The binder covered one face of DivK, a bacterial response regulator, where a strand runs between two helices and acidic side chains sit beside hydrophobic ones. The binder was a nanobody, numbered here sequentially rather than by an antibody scheme. All structures and binding effects were computed, and none was measured in a laboratory.

Target sequence: MAMPARILLVEHNPYNLELLSTLLEKEGYLTLGVTTLEAFDQALANAPIIHLALVDIDGFDRGIWLRCEALHARGIPLLVIAPGTSLAGRGESYRYGARGVLIKPLVTREVVTAIASLLEGSA

Starting nanobody: EVQLLESGGGLVQAGDSLRLSCAASGRTESINIIGWFRQAPGKEREFVAAISLYRKRKYYADSVKGRFTISRDNAKNTVYLQMNSLKPEDTAIYYCAATGIFPDEFESAQSLYNYWGQGTQVTVSS

The predicted pose of the binder on its target:
């Protein structure tokens, strides 16, 4: 079997990060998690190959979008998680290269399906 | 910015024990994992052990399992490496390293660590 895809998880709240990590690992993915923009930069500079990034913009300042641009420049598919009231966040997500946007509150099946779809489309 | 300072190295005989300390200072709230790597003369730096500060998980290289124990003191931002049953093969400079990344299976990959101490020498004579 080929090596599992590696998902970068960007999530300000470490409890939510662990929940997403557990979910995706159960689905057979490798995960790398970050809770700060500094750790995000470290992951982009030093991590093994990242096949997709799941970025929850909630809790980060505008610097999150510079990192989304860096993902796009590297050809890493970007899936953004945004607050349910943030229509502007949806528009900015696509401007900065997102391939999709998930609106909170998240449904497990929707997250897994969106990731699988984007990984299949980039293969 | 995070600073790491190792201490506790020294010269011991085979079979002895040592305890290394790694004191972290600065923006320590951004750190998830603190680990130990070692480099013997003429060899590549290799992973020894790591501890996840949020998950309370511990990771060990196969060569040290059962002999080394990693632990932490949250109040002092300090991580310890208790090294028991030391062998001459354990002779190396031991480096403390830290990362804010939450790896699942790559905690042993030195490329994920961006903060490094200066190292402390451990010498185990036969």
């Amino acid at each position: 079997m080929a090596m599992p895809a590696r998902i970068l998880l960007v999530e300000h709240n470490p409890y939510n990060l662990e929940l997403l990590s557990t979910l995706l690992e159960k689905e057979g993915y490798l995960t790398l998690g970050v809770t700060t923009l500094e750790a995000f930069d470290q992951a982009l500079a030093n991590a093994p190959i990242i096949h997709l990034a799941l970025v929850d913009i909630d809790g980060f300042d505008r610097g999150i979008w510079l990192r989304c641009e860096a993902l796009h420049a590297r050809g890493i598919p970007l899936l953004v998680i945004a607050p349910g009231t943030s229509l502007a966040g949806r528009g900015e997500s696509y401007r900065y290269g997102a391939r999709g946007v998930l609106i909170k509150p998240l449904v497990t099946r929707e997250v897994v399906t969106a990731i699988a779809s984007l990984l299949e489309g980039s293969a | 910015e995070v600073q790491l300072l190792e201490s506790g190295g020294g010269l011991v005989q085979a079979g002895d024990s040592l305890r290394l300390s790694c004191a972290a200072s600065g923006r320590t709230e951004s750190i998830n994992i603190i680990g130990w790597f070692r480099q013997a003369p003429g060899k590549e730096r290799e992973f020894v052990a790591a501890i996840s500060l949020y998950r309370k998980r511990k990771y060990y290289a196969d060569s040290v399992k059962g002999r080394f124990t990693i632990s932490r003191d949250n109040a002092k931002n300090t991580v310890y490496l208790q090294m028991n049953s030391l062998k001459p093969e354990d002779t190396a400079i031991y480096y403390c390293a830290a990362t804010g990344i939450f790896p699942d299976e790559f905690e042993s990959a030195q490329s994920l660590y961006n903060y490094w101490g200066q190292g402390t020498q451990v010498t185990v004579s036969s």

The starting nanobody, the current lead at the outset, laid CDR3 along the strand and set CDR2 against the first helix.

Phe102 to Arg, in CDR3, was predicted to be a setback. The arginine kept the backbone hydrogen bond to target Gly33, formed salt bridges with Glu18 and Glu25, and hydrogen-bonded to Ser21 and Thr31. It gave up the ring's packing against target Thr35, a loss that may have outweighed the new polar contacts.

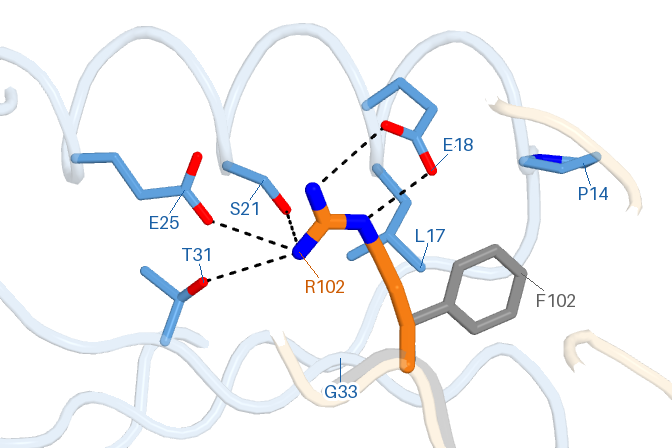
Phe102 to Arg, with the old side chain gray, the new one orange and target residues blue, including Glu18, Glu25 and Gly33. Throughout, dashed lines are the polar contacts of just the one model drawn; only those that persist from model to model count as bonds in the text.

The computed binding call for Phe102 to Leu with Phe106 to Met was a heavy loss. The first ring had rested on target Leu17, Gly33 and Thr35, and the second on Arg6, Leu30 and Pro48. The mutant could not be placed reliably, and neither swap could be blamed alone.

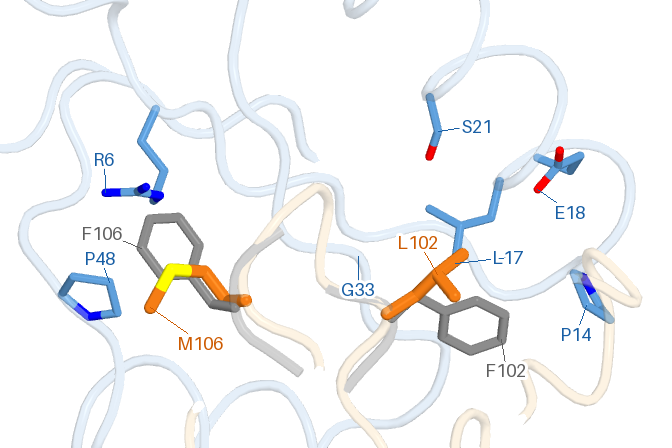
Phe102 to Leu and Phe106 to Met, with target Arg6, Leu17, Gly33 and Pro48.

Pro103 to Tyr yielded a far looser predicted binder. The proline had only grazed target Thr31 and Leu32, yet its replacement left no dependable model of the complex. Proline restricts the backbone, so it may have helped shape CDR3.

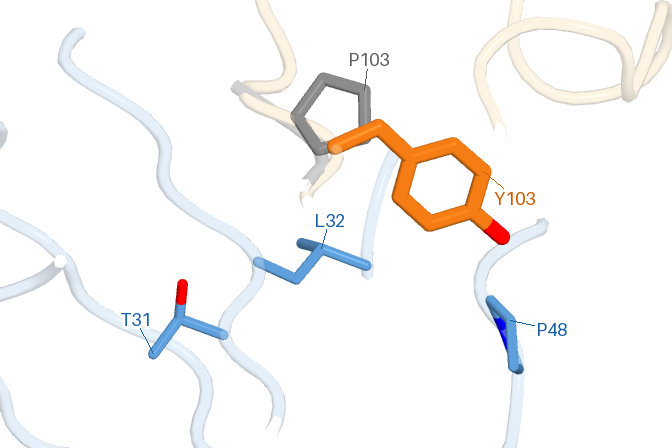
Pro103 to Tyr, with target Thr31, Leu32 and Pro48.

Asn32 to Leu, in CDR1, was a predicted improvement and became the current lead. The asparagine had made no lasting contact, whereas the leucine packed against target Thr35, plausibly covering its methyl group. Binder Ser52 and Arg57 gained hydrogen bonds to target Glu18 and Thr22, respectively. Some contacts were lost, including the salt bridge from binder Arg55 to target Glu18.

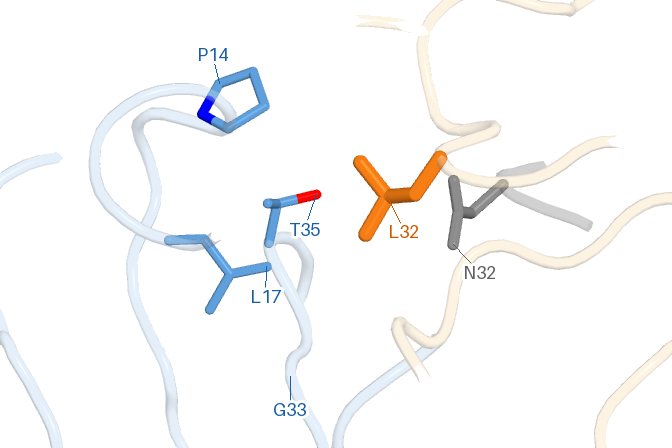
Asn32 to Leu, with target Pro14, Leu17, Gly33 and Thr35.

For binder Leu32 to Phe, Ser52 to Gly and Phe102 to Trp, the prediction was a large loss. The phenylalanine still met target Thr35 and the tryptophan reached Leu17, but glycine lacked the hydroxyl to bond with Glu18. Binder Arg57 also let go of target Thr22. Lost hydrogen bonds or added bulk could have been responsible.

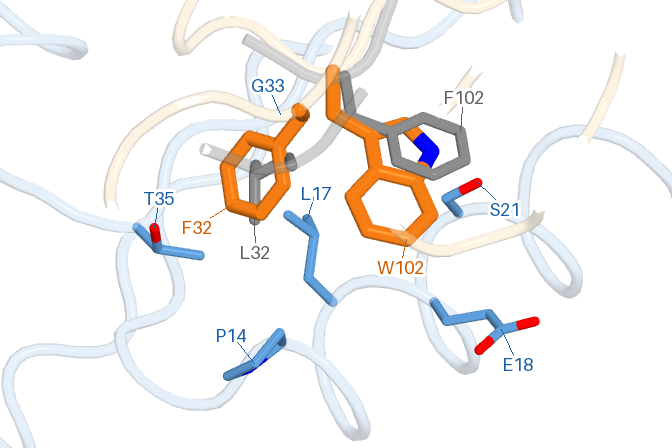
Phe102 to Trp and Leu32 to Phe, with target Leu17, Glu18 and Thr35.

Ser30 to Leu, Leu112 to Met and Asn114 to Met gave a binder expected to be looser than the current lead. The new leucine found no stable partner. Met112 kept target Ala47 while trading Asn46 for Leu32, and Met114 packed against target Gln42. These contacts did not clearly explain the decline.

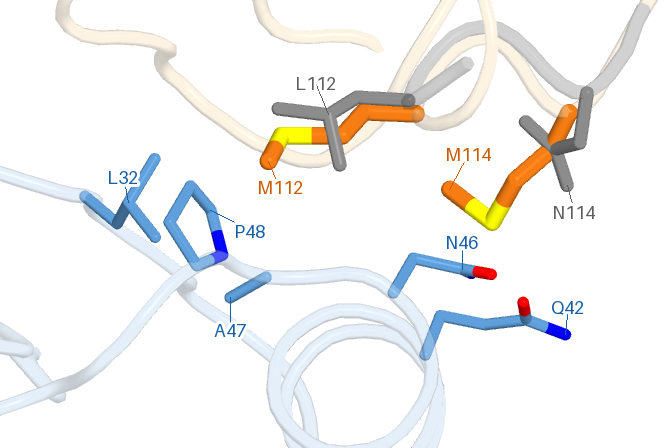
Leu112 to Met and Asn114 to Met, with target Leu32, Gln42, Asn46 and Ala47.

Phe102 to Arg, Asp104 to Ser and Glu105 to Asp together were a modelled improvement, and all three entered the current lead. Arg102 formed salt bridges with target Glu18 and Glu25. Ser104 gave up a salt bridge to target Arg6 but kept the backbone pairing with Thr31 and settled against Glu25, while binder Asp105 maintained its position's bridge to Arg6. Arginine had hurt the starting design, so context evidently mattered. Perhaps binder Leu32 now covered target Thr35, or removing the charge at binder position 104 eased the approach to target Glu25.

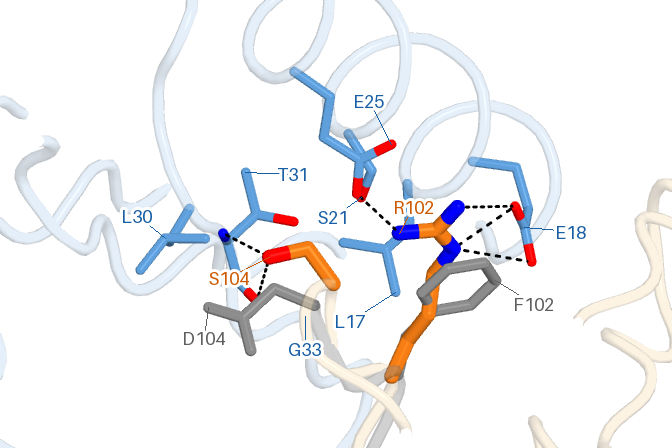
Phe102 to Arg and Asp104 to Ser, with target Glu18, Glu25 and Thr31.

The computed call for Gly100 to Asp with Ser111 to Asp was essentially no change, so the current lead stood. Asp100 only brushed the target around Ala39 and Gln42, and Asp111 lost the serine's faint contact with target Asn46. Neither charge found a partner.

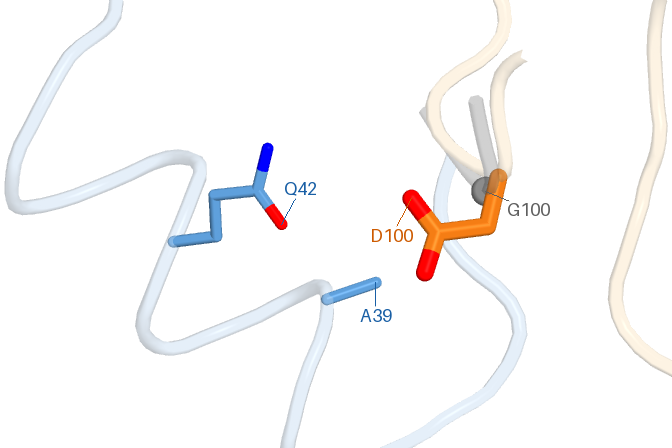
Gly100 to Asp, with target Ala39 and Gln42.

Ile101 to His yielded a binder predicted to be about equal to the current lead, and was not kept. Histidine retained packing against target Leu32, Val34 and Gln42 and hydrogen-bonded to the backbone of Ala39. Binder Leu112, however, came away from target Asn46 and Ala47, possibly cancelling the benefit.

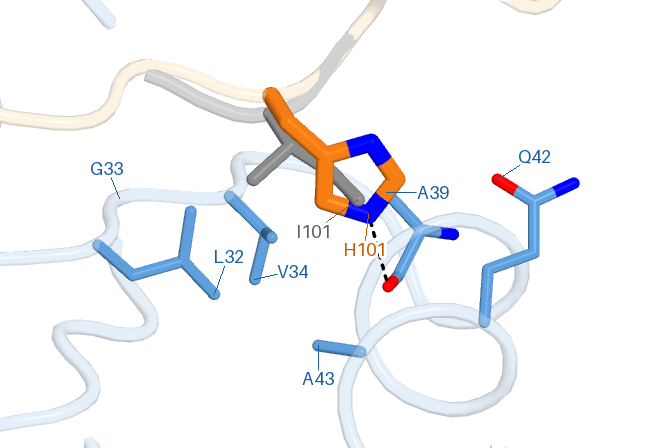
Ile101 to His, with target Leu32, Val34, Ala39 and Gln42.

Tyr54 to Leu combined with Ile101 to His was a likely setback in the modelling. The histidine made the same contacts as before, while Leu54 kept target Pro14 but lost Tyr15. Because histidine alone had been neutral, the missing aromatic side chain was the probable cause.

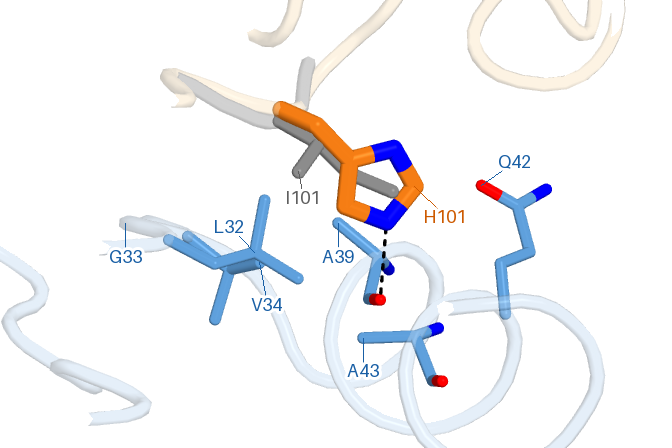
Ile101 to His, with target Leu32, Ala39, Gln42 and Ala43.

The binding prediction for Ser104 to Gly was a loss. Backbone pairing with target Thr31 survived, but packing against Glu25, Leu30 and Thr31 disappeared. Even this small side chain seemed to contribute, and glycine may also have made the loop more flexible.

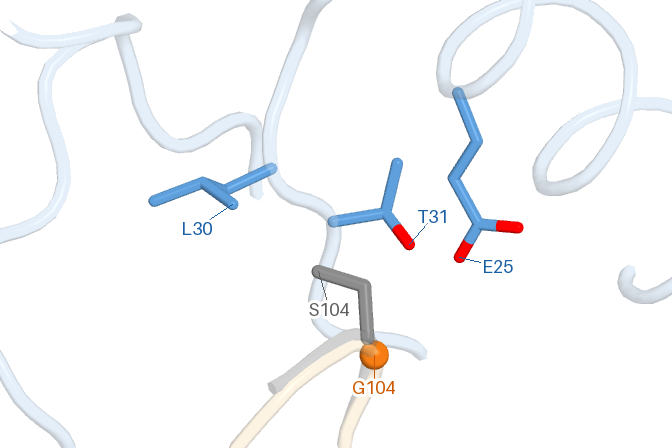
Ser104 to Gly, with target Glu25, Leu30 and Thr31.

Ser104 to Asn, applied to the current lead, loosened predicted binding. Asparagine kept the backbone pairing and the contact with target Leu30 but no longer packed against Glu25 or Thr31, and binder Asp105 lost its salt bridge to target Arg6. Taken with the glycine mutant, this suggested a close fit for serine.

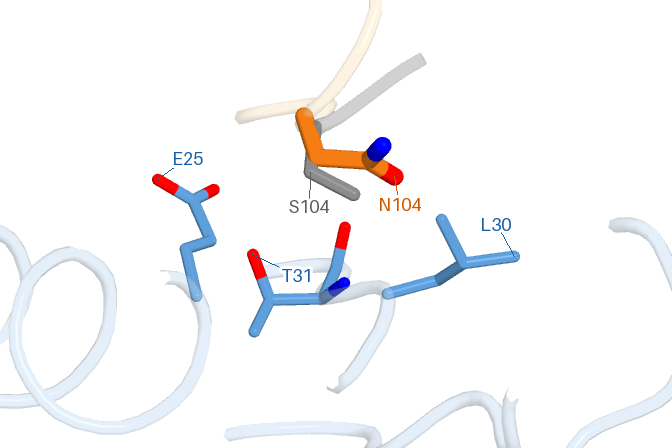
Ser104 to Asn, with target Glu25, Leu30 and Thr31.

Ile101 to Met, Leu112 to Asp and Asn114 to Lys were a severe predicted setback. Met101 lost target Val34, and Lys114 only skimmed target Gln42. Asp112 exchanged packing against target Asn46 and Ala47 for a backbone hydrogen bond to Gln42. Placing a charge where leucine had packed may have been costly, though no mutant isolated that swap.

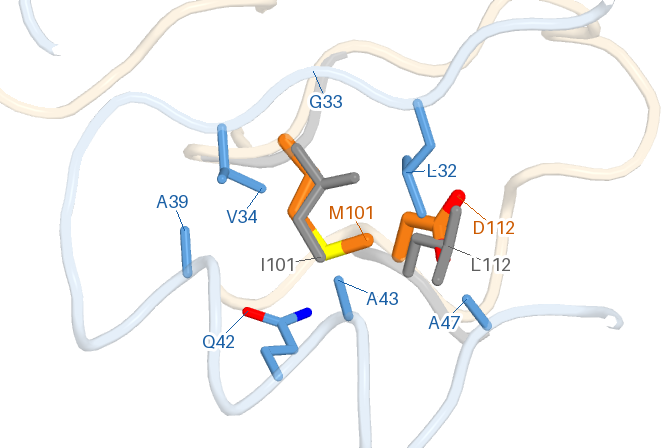
Ile101 to Met and Leu112 to Asp, with target Val34, Gln42 and Ala47.

The computed call for Arg55 to Gln, Ile101 to Tyr and Arg102 to Lys was a loss. Gln55 added contacts on the target's first helix, but Lys102 bridged only to target Glu25, releasing Glu18 and Ser21. Tyr101 lost target Gln42, and binder Leu112 lost its packing. Lysine's inability to span both glutamates was one plausible contributor.

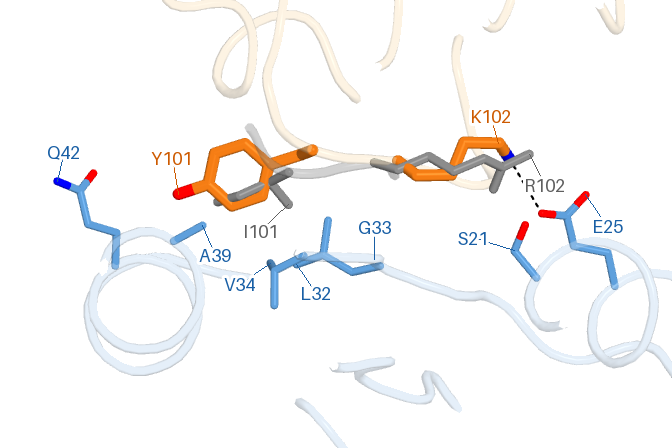
Arg102 to Lys and Ile101 to Tyr, with target Ser21, Glu25, Leu32 and Gln42.

Arg55 to Ser with Asn114 to Tyr yielded a tighter predicted binder, which became the current lead. Ser55 still lay against target Glu18, and Tyr114 packed against target Gln42, which the asparagine had scarcely reached. Binder Ser104 gained hydrogen bonds to target Glu25 and Thr31, although binder Asp105 lost its salt bridge. The ring's broad surface may have helped, but the two swaps were not tested separately.

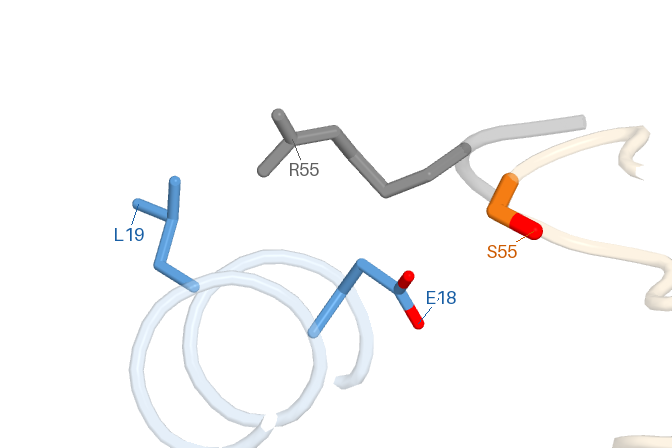
Arg55 to Ser, with target Glu18 and Leu19.

Ser30 to Asp, Pro103 to Tyr and Leu112 to Ala were modelled as a setback. Asp30 remained peripheral and Tyr103 packed against target Leu32 and Pro48, but Ala112 no longer reached target Asn46 or Ala47. Binder Ser104 also lost its new hydrogen bonds, consistent with a disturbed loop.

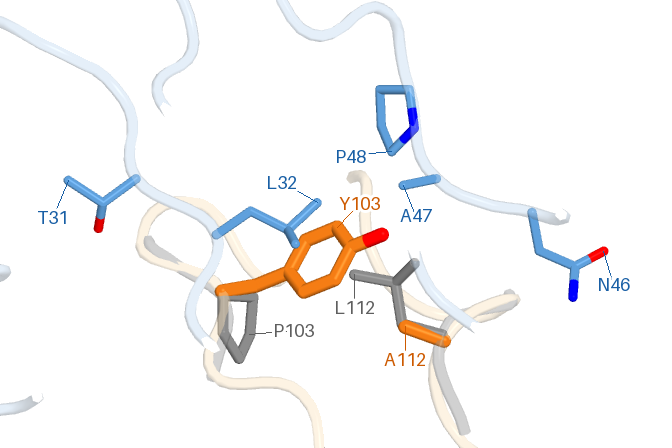
Pro103 to Tyr and Leu112 to Ala, with target Leu32, Asn46, Ala47 and Pro48.

The best design overall carried Asn32 to Leu, Arg55 to Ser, Phe102 to Arg, Asp104 to Ser, Glu105 to Asp and Asn114 to Tyr. It was predicted to bind far better than the starting nanobody, with a confidently modelled interface.

Final nanobody: EVQLLESGGGLVQAGDSLRLSCAASGRTESILIIGWFRQAPGKEREFVAAISLYSKRKYYADSVKGRFTISRDNAKNTVYLQMNSLKPEDTAIYYCAATGIRPSDFESAQSLYYYWGQGTQVTVSS

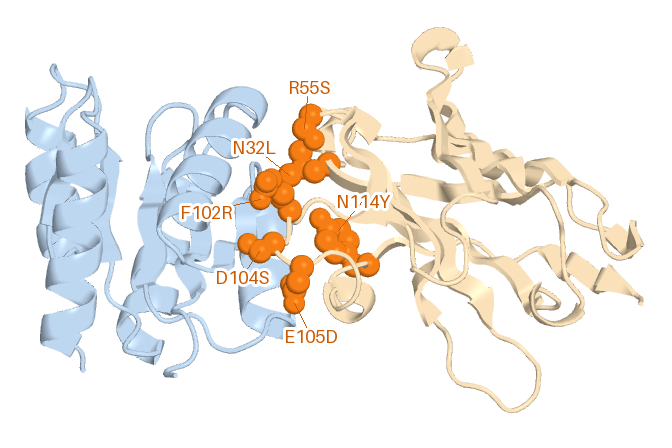
The final complex, with the target pale blue, the binder pale orange and the side chains that differ from the start as orange spheres.

The predictions favored a CDR3 whose backbone paired with target Gly33 and Thr31 through binder positions 102 and 104. Arginine at 102 spanned target Glu18 and Glu25, though it was favored only alongside binder Leu32, Ser104 and Asp105. At 104, serine did better than glycine or asparagine.

Around that core, the favored binder placed leucine at 32 on target Thr35, tyrosine at 54 on target Pro14 and Tyr15, and isoleucine at 101 between the strand and the second helix, where histidine was tolerated. Along that helix, binder Leu112 covered target Asn46 and Ala47, while binder Tyr114 and Tyr115 met target Gln42 and Glu38. The predictions argued against tyrosine in place of binder Pro103 and against losing the ring at 54. Less certainly, because the swaps came in groups, they disfavored replacing binder Leu112 or putting leucine, tryptophan or lysine at 102.